# Substitutions in a minibinder against bacterial gluconokinase

The target is bacterial gluconokinase: MLILVMGVTGAGKSTVGRALATRLGLPFYDADDFHPPENRRKMAANVPLDDADRRPWLERLANEASTWERTGGAVLACSALKRAYRDLLFSRVTDARIVFLEIAREDVAARLERRKGQHAIIGEYDRVLAGQFRDLEAPDEAIRVSALLAPAEIVERVVAHLNREGLSLRHGSNRPPE

The starting design is a 70-residue minibinder: SKKKKYKKAVKKAIKSPKGVDELLEAMMNVTEEDKDELMEIMLEELEKVKDPKSRKRLKNAMVFFLIKNS

This is the structural model for those sequences.
């Protein structure tokens, strides 16, 4: 099982993803750690990645996710804002679950305004936020949780949803009859 | 010291686009304890920079760092 924790920047994907991974006894990965150097340079220069930039990154993640699933499962933090990105990411896994951290643009902005140094770069990061909300294709097939809840509460709501879906982490998980 | 290493990396990024690679490496490897210090160093150096291209280059790196840690 691969669990994707997705949302825009500032939604708390890494914080929630780590807490969820600990709660489920699974490894945690951050998708941003898998970018090739050329993507990282674009990101550091505030140059938007295009789909040609994203494809090798998403393909690497899809290959890693296949391995993670075979070795017991994982929690992955990734923005994965468009459906096409999620489809490619999941193309080599059999059991994928999405946790979508919902947050309004003004609430993300409020969180970033509290961070050290934000005042020097307000205009620049506002453009990043605008782009992410423009790109966001909210998944319908996800466990949707407000990012305004405390991380521990988010985790317990996700676990409750997984339990209602009959999650088996080790054995006996069968597909419905065909 | 770690502070001097961070300051060197920030100054290299100010001097040229190629210098951003060293700052980026520092950003990717910075410990949780040092994140606020690295941001403070970038703010301090930004105040000294007059060249618009160098200012923009450092601001872009600061945006990346802020977003990565959010």

All structures and binding effects here are predictions from modelled interfaces, not measurements.

## Trial 1: N60F

With N60F in helix 4, the binder is less likely to bind, by the model. N60 hydrogen-bonds to the backbone of target A45, which phenylalanine's side chain cannot do. The ring lies against target M43, A44 and N46, and contacts form elsewhere, but binder A61 loses its backbone hydrogen bond to target A44 and binder D21 its salt bridge to target R41. These polar losses probably outweigh the gains. The starting design remains the parent, the best so far.

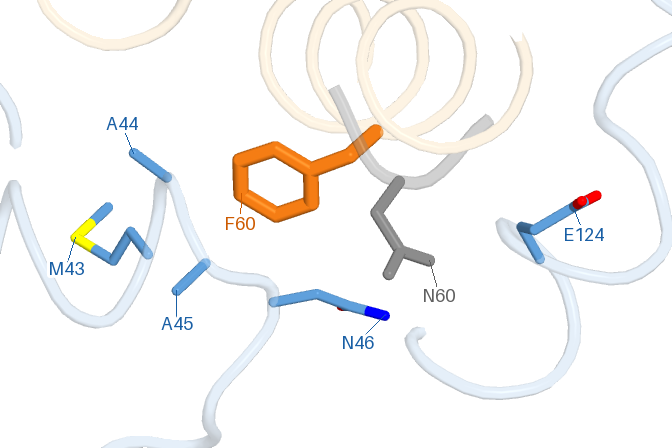
N60F near target M43, A44, A45 and N46, with the old side chain gray, the new one orange and target residues blue. These views use one predicted model apiece and draw its polar contacts as dashes; a bond that most other predictions lack is treated as absent in the text.

## Trial 2: L24D

L24D, in helix 2, is expected to reduce affinity and is dropped. Leucine rests against target R40, R41 and A44, whereas aspartate makes only a salt bridge to R40. Arginine has a hydrocarbon stem as well as a charged tip, and covering the stems appears to matter more here than pairing charges.

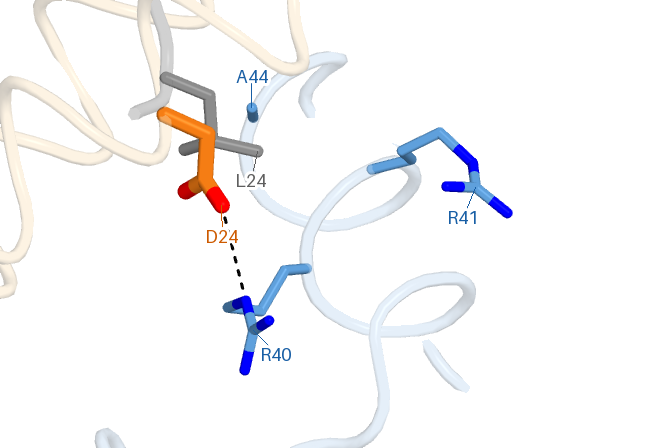
L24D beside target R40, R41 and A44.

## Trial 3: L24K

L24K greatly reduces predicted binding, so leucine stays. The model cannot place this binder reliably, leaving no new contacts to interpret. A positive charge beside target R40 and R41 is a plausible cause.

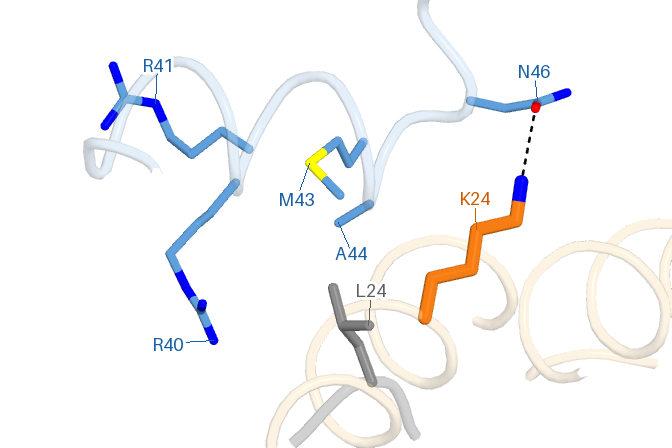
L24K with target R40, R41, M43, A44 and N46.

## Trial 4: M28K, L43H and L66M

Together, M28K (helix 2), L43H (helix 3) and L66M (helix 4) leave predicted binding about unchanged, and none is kept. K28 puts a like charge near target R40, which methionine had lain against. H43 keeps target G117 but loses H119, while M66 trades target Y125 for L112. Binder K68 gains a salt bridge to target D30. Gains and losses may cancel, but the individual effects cannot be separated.

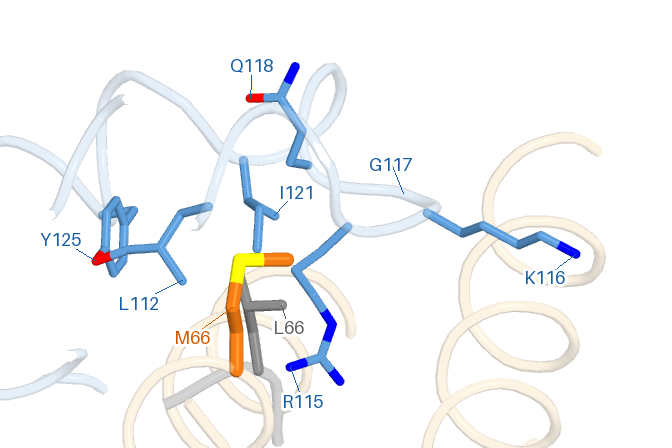
L66M among target L112, R115, Q118, I121 and Y125.

## Trial 5: L24I

L24I is computed to be favorable and enters the parent. Isoleucine meets the same target residues as leucine, R40, R41 and A44, so the contacts alone do not explain the gain. Its different branching may fit this surface better while keeping it covered by hydrocarbon.

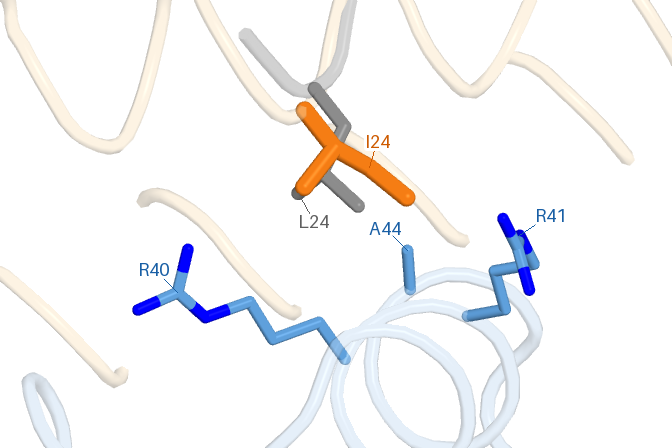
L24I beside target R40, R41 and A44.

## Trial 6: K68N

Predicted binding is reduced by K68N in helix 4, and the parent stands. Lysine forms a salt bridge with target D33, while the shorter, neutral asparagine only grazes target D32. This acidic patch seems to call for reach and positive charge.

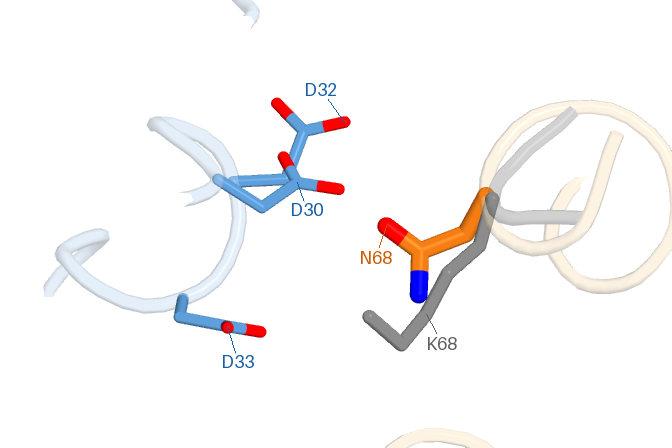
K68N near target D30, D32 and D33.

## Trial 7: N60F

N60F, now on the parent carrying I24, is computed to be strongly unfavorable and is discarded. The ring touches target A45, N46 and E124, but the hydrogen bond to A45 is again missing. Binder M39 also loses target K116 and G117, and binder L66 loses target R115, suggesting that the disturbance spreads across the interface.

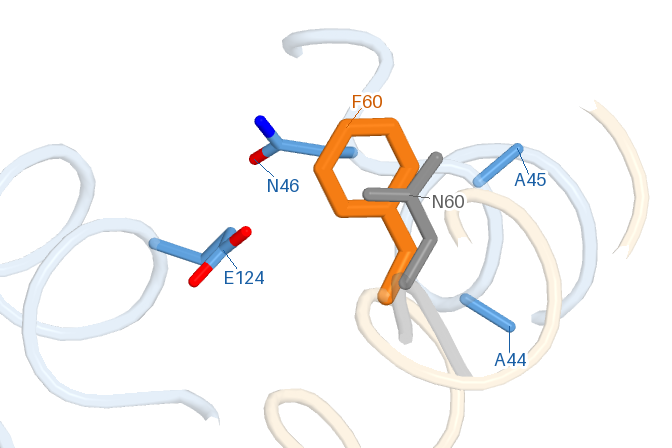
N60F with target A44, A45, N46 and E124.

## Trial 8: S70N

S70N, in the binder's terminal loop, makes little difference to predicted binding and is not adopted. Serine only brushes the target around T9 to K13, L112 and R115. N70 sits against target G10 and makes backbone-to-backbone hydrogen bonds with G10, A11 and G12, and binder E32 pairs with target R18. The backbone hydrogen bond from binder N69 to target R115 disappears, perhaps offsetting these gains.

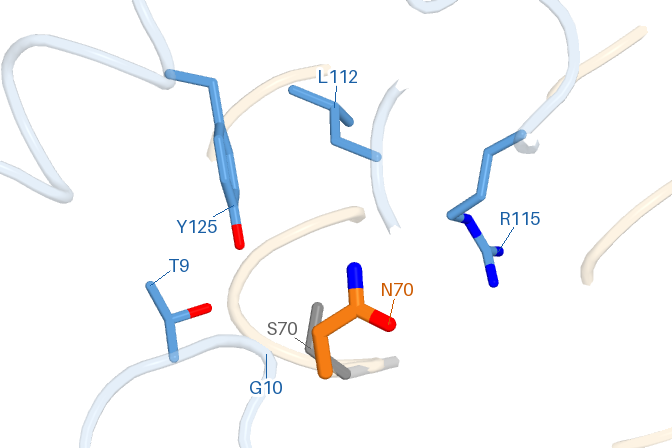
S70N near target T9, G10, L112 and R115.

## Trial 9: N60V

N60V makes the design far less likely to bind, by the model, so asparagine stays. Valine still touches target A45 and N46 but lacks the hydrogen bond to A45. Binder M39 and N69 also lose their contacts along target R115 to G117. Since both small and large nonpolar replacements fare poorly, the missing hydrogen bond is a likelier common cause than bulk.

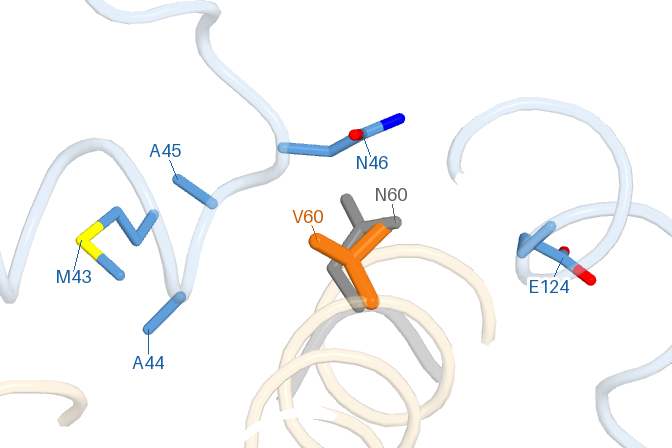
N60V with target M43, A44, A45 and N46.

## Trial 10: D21Y

D21Y, in helix 2, is computed to be unfavorable and is set aside. Tyrosine still lies against target R41 but gives up aspartate's salt bridge to it. Elsewhere, binder S70 gains a hydrogen bond to target T9 and binder M39 loses target G117. Surface contact with R41 appears insufficient to replace the charge pair.

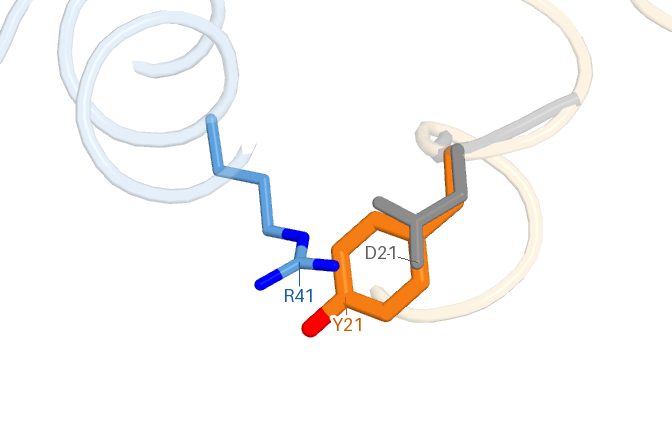
D21Y beside target R41.

## Trial 11: D21N

D21N is expected to reduce affinity, and the parent keeps aspartate. Asparagine is nearly the same size but neutral, making this a cleaner test of charge. The salt bridge to target R41 vanishes and only a faint contact remains, supporting the inference that negative charge matters here.

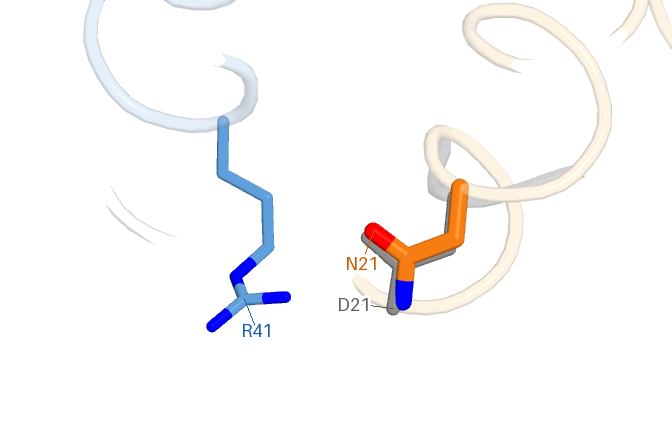
D21N beside target R41.

## Trial 12: A61H, I67V and S70D

A61H and I67V in helix 4, with S70D at the terminus, improve predicted binding, and all three join the parent. H61 keeps the backbone-to-backbone bond with target A44 and adds another hydrogen bond to that backbone. V67 meets target Y125, where isoleucine met T9 and V128. D70 replaces serine's glancing contacts by settling against target G10 and hydrogen-bonding to its backbone; glycine-rich loops like this one often accommodate anions.

Elsewhere, binder M28 shifts from target R40 to D32, and binder V63 from target Y125 to N46. No single substitution can be given the credit.

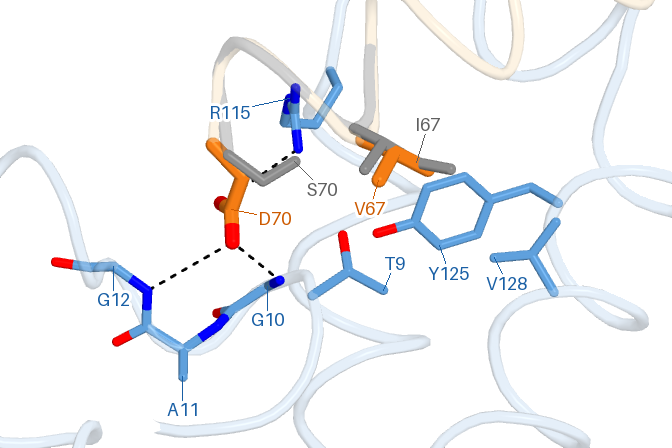
S70D and I67V with target T9, G10, Y125 and V128.

## Trial 13: N60F, F64H and L66Y

Combining N60F, F64H and L66Y in helix 4 is expected to reduce affinity sharply, and the parent is retained. F60 again forfeits the hydrogen bond to target A45. H64 finds no lasting partner, whereas phenylalanine covered target M43 and A44. Binder D21 loses its salt bridge to target R41, and binder I24 leaves target R40 and R41. New bonds from Y66 to the backbone of target K116 and from binder K59 to target E124 apparently cannot compensate. N60F could account for much of the drop, so the other two remain hard to judge.

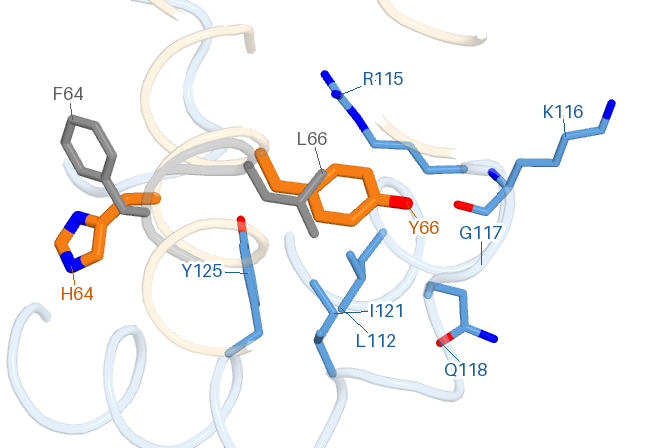
L66Y and F64H, with target L112, R115, K116, I121 and Y125.

## Trial 14: E40D

E40D, in helix 3, is computed to be roughly neutral and is not carried forward. Both acids touch target K116 and form a salt bridge with it, which probably explains why shortening is tolerated. A new hydrogen bond from binder D70 to target T9 brings no evident benefit.

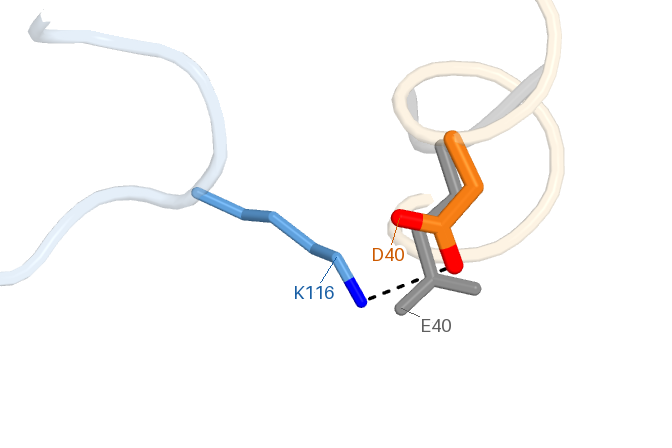
E40D beside target K116.

## Trial 15: M27I

With M27I in helix 2, the design is more likely to bind, by the model, and becomes the parent. Methionine only skims target A44 and isoleucine has no persistent target contact, so direct contacts do not explain the gain. The effect may come through the seating of the helices. Binder K68 gains a salt bridge to target D33, and binder H61 exchanges its extra hydrogen bond for close packing against target A44, while binder M28 and V63 release target D32 and N46, respectively.

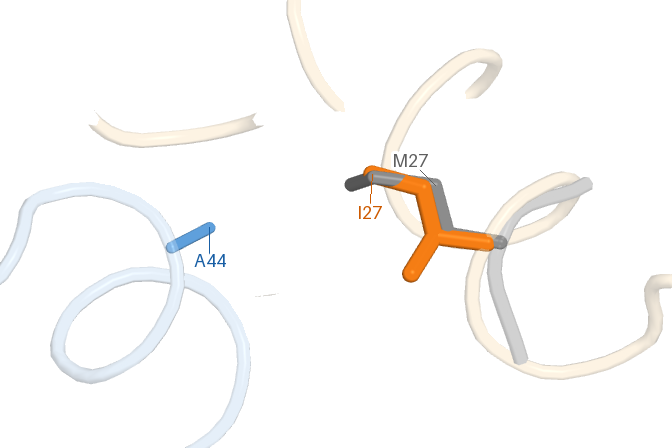
M27I near target A44.

## Trial 16: D21E, I24V and D70K

Predicted binding is greatly reduced by D21E, I24V and D70K together, and none is kept. E21 loses the salt bridge to target R41 despite retaining its charge, and the smaller V24 leaves target R40 and R41, scarcely reaching A44. K70 gives up aspartate's hydrogen bond to target G10 and salt bridge to K13, and brings positive charge near target R115. Binder H61 also loses its backbone bond to target A44. Each substitution could contribute, but their shares are unknown.

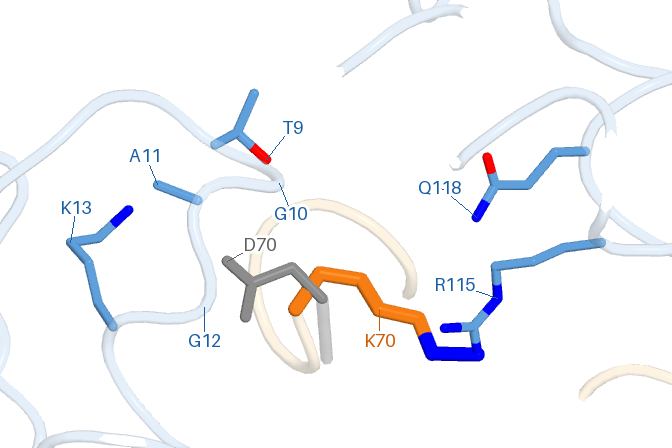
D70K with target G10, K13 and R115.

## The final design

The best design comes from trial 15 and carries L24I, M27I, A61H, I67V and S70D. Its predicted binding is much improved over the start, and its interface is modelled with confidence.

Final sequence: SKKKKYKKAVKKAIKSPKGVDELIEAIMNVTEEDKDELMEIMLEELEKVKDPKSRKRLKNHMVFFLVKND

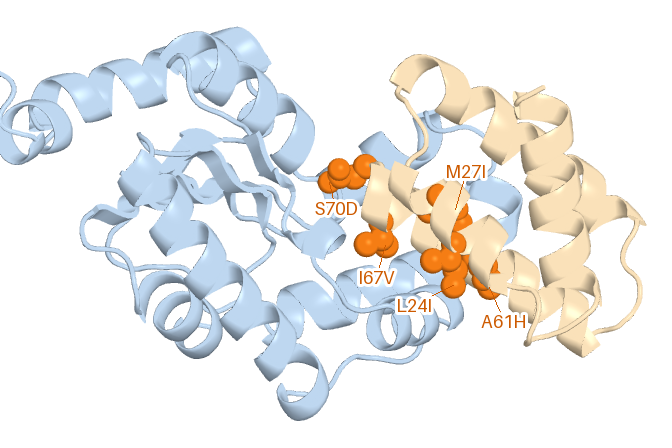
The final complex, with the target pale blue, the binder pale orange and side chains that differ from the start as orange spheres.

## What this target wants from a binder

Helix 4 carries much of the modelled interface. The predictions favor asparagine at binder position 60, bonding to the backbone of target A45, and lysine at 68, facing target D30 and D33. Nonpolar binder residues M62, V63, L66 and V67 cover the patch around target I121 and Y125, and binder F64 covers target M43 and A44, though none was changed alone.

In helix 2, the predictions favor aspartate at 21 against target R41, isoleucine at 24 over target R40, R41 and A44, and isoleucine at 27, probably for indirect reasons. Binder H61, V67 and D70 are favored as a set, with D70 meeting target G10 and K13. Helix 3 rests on target K116 and G117, and either acid serves at binder position 40.

The predictions argue against nonpolar replacements at binder position 60, either charge at 24, and neutralizing 21 or 68. Positive charge at 70 is also suspect, although it was tried only in combination.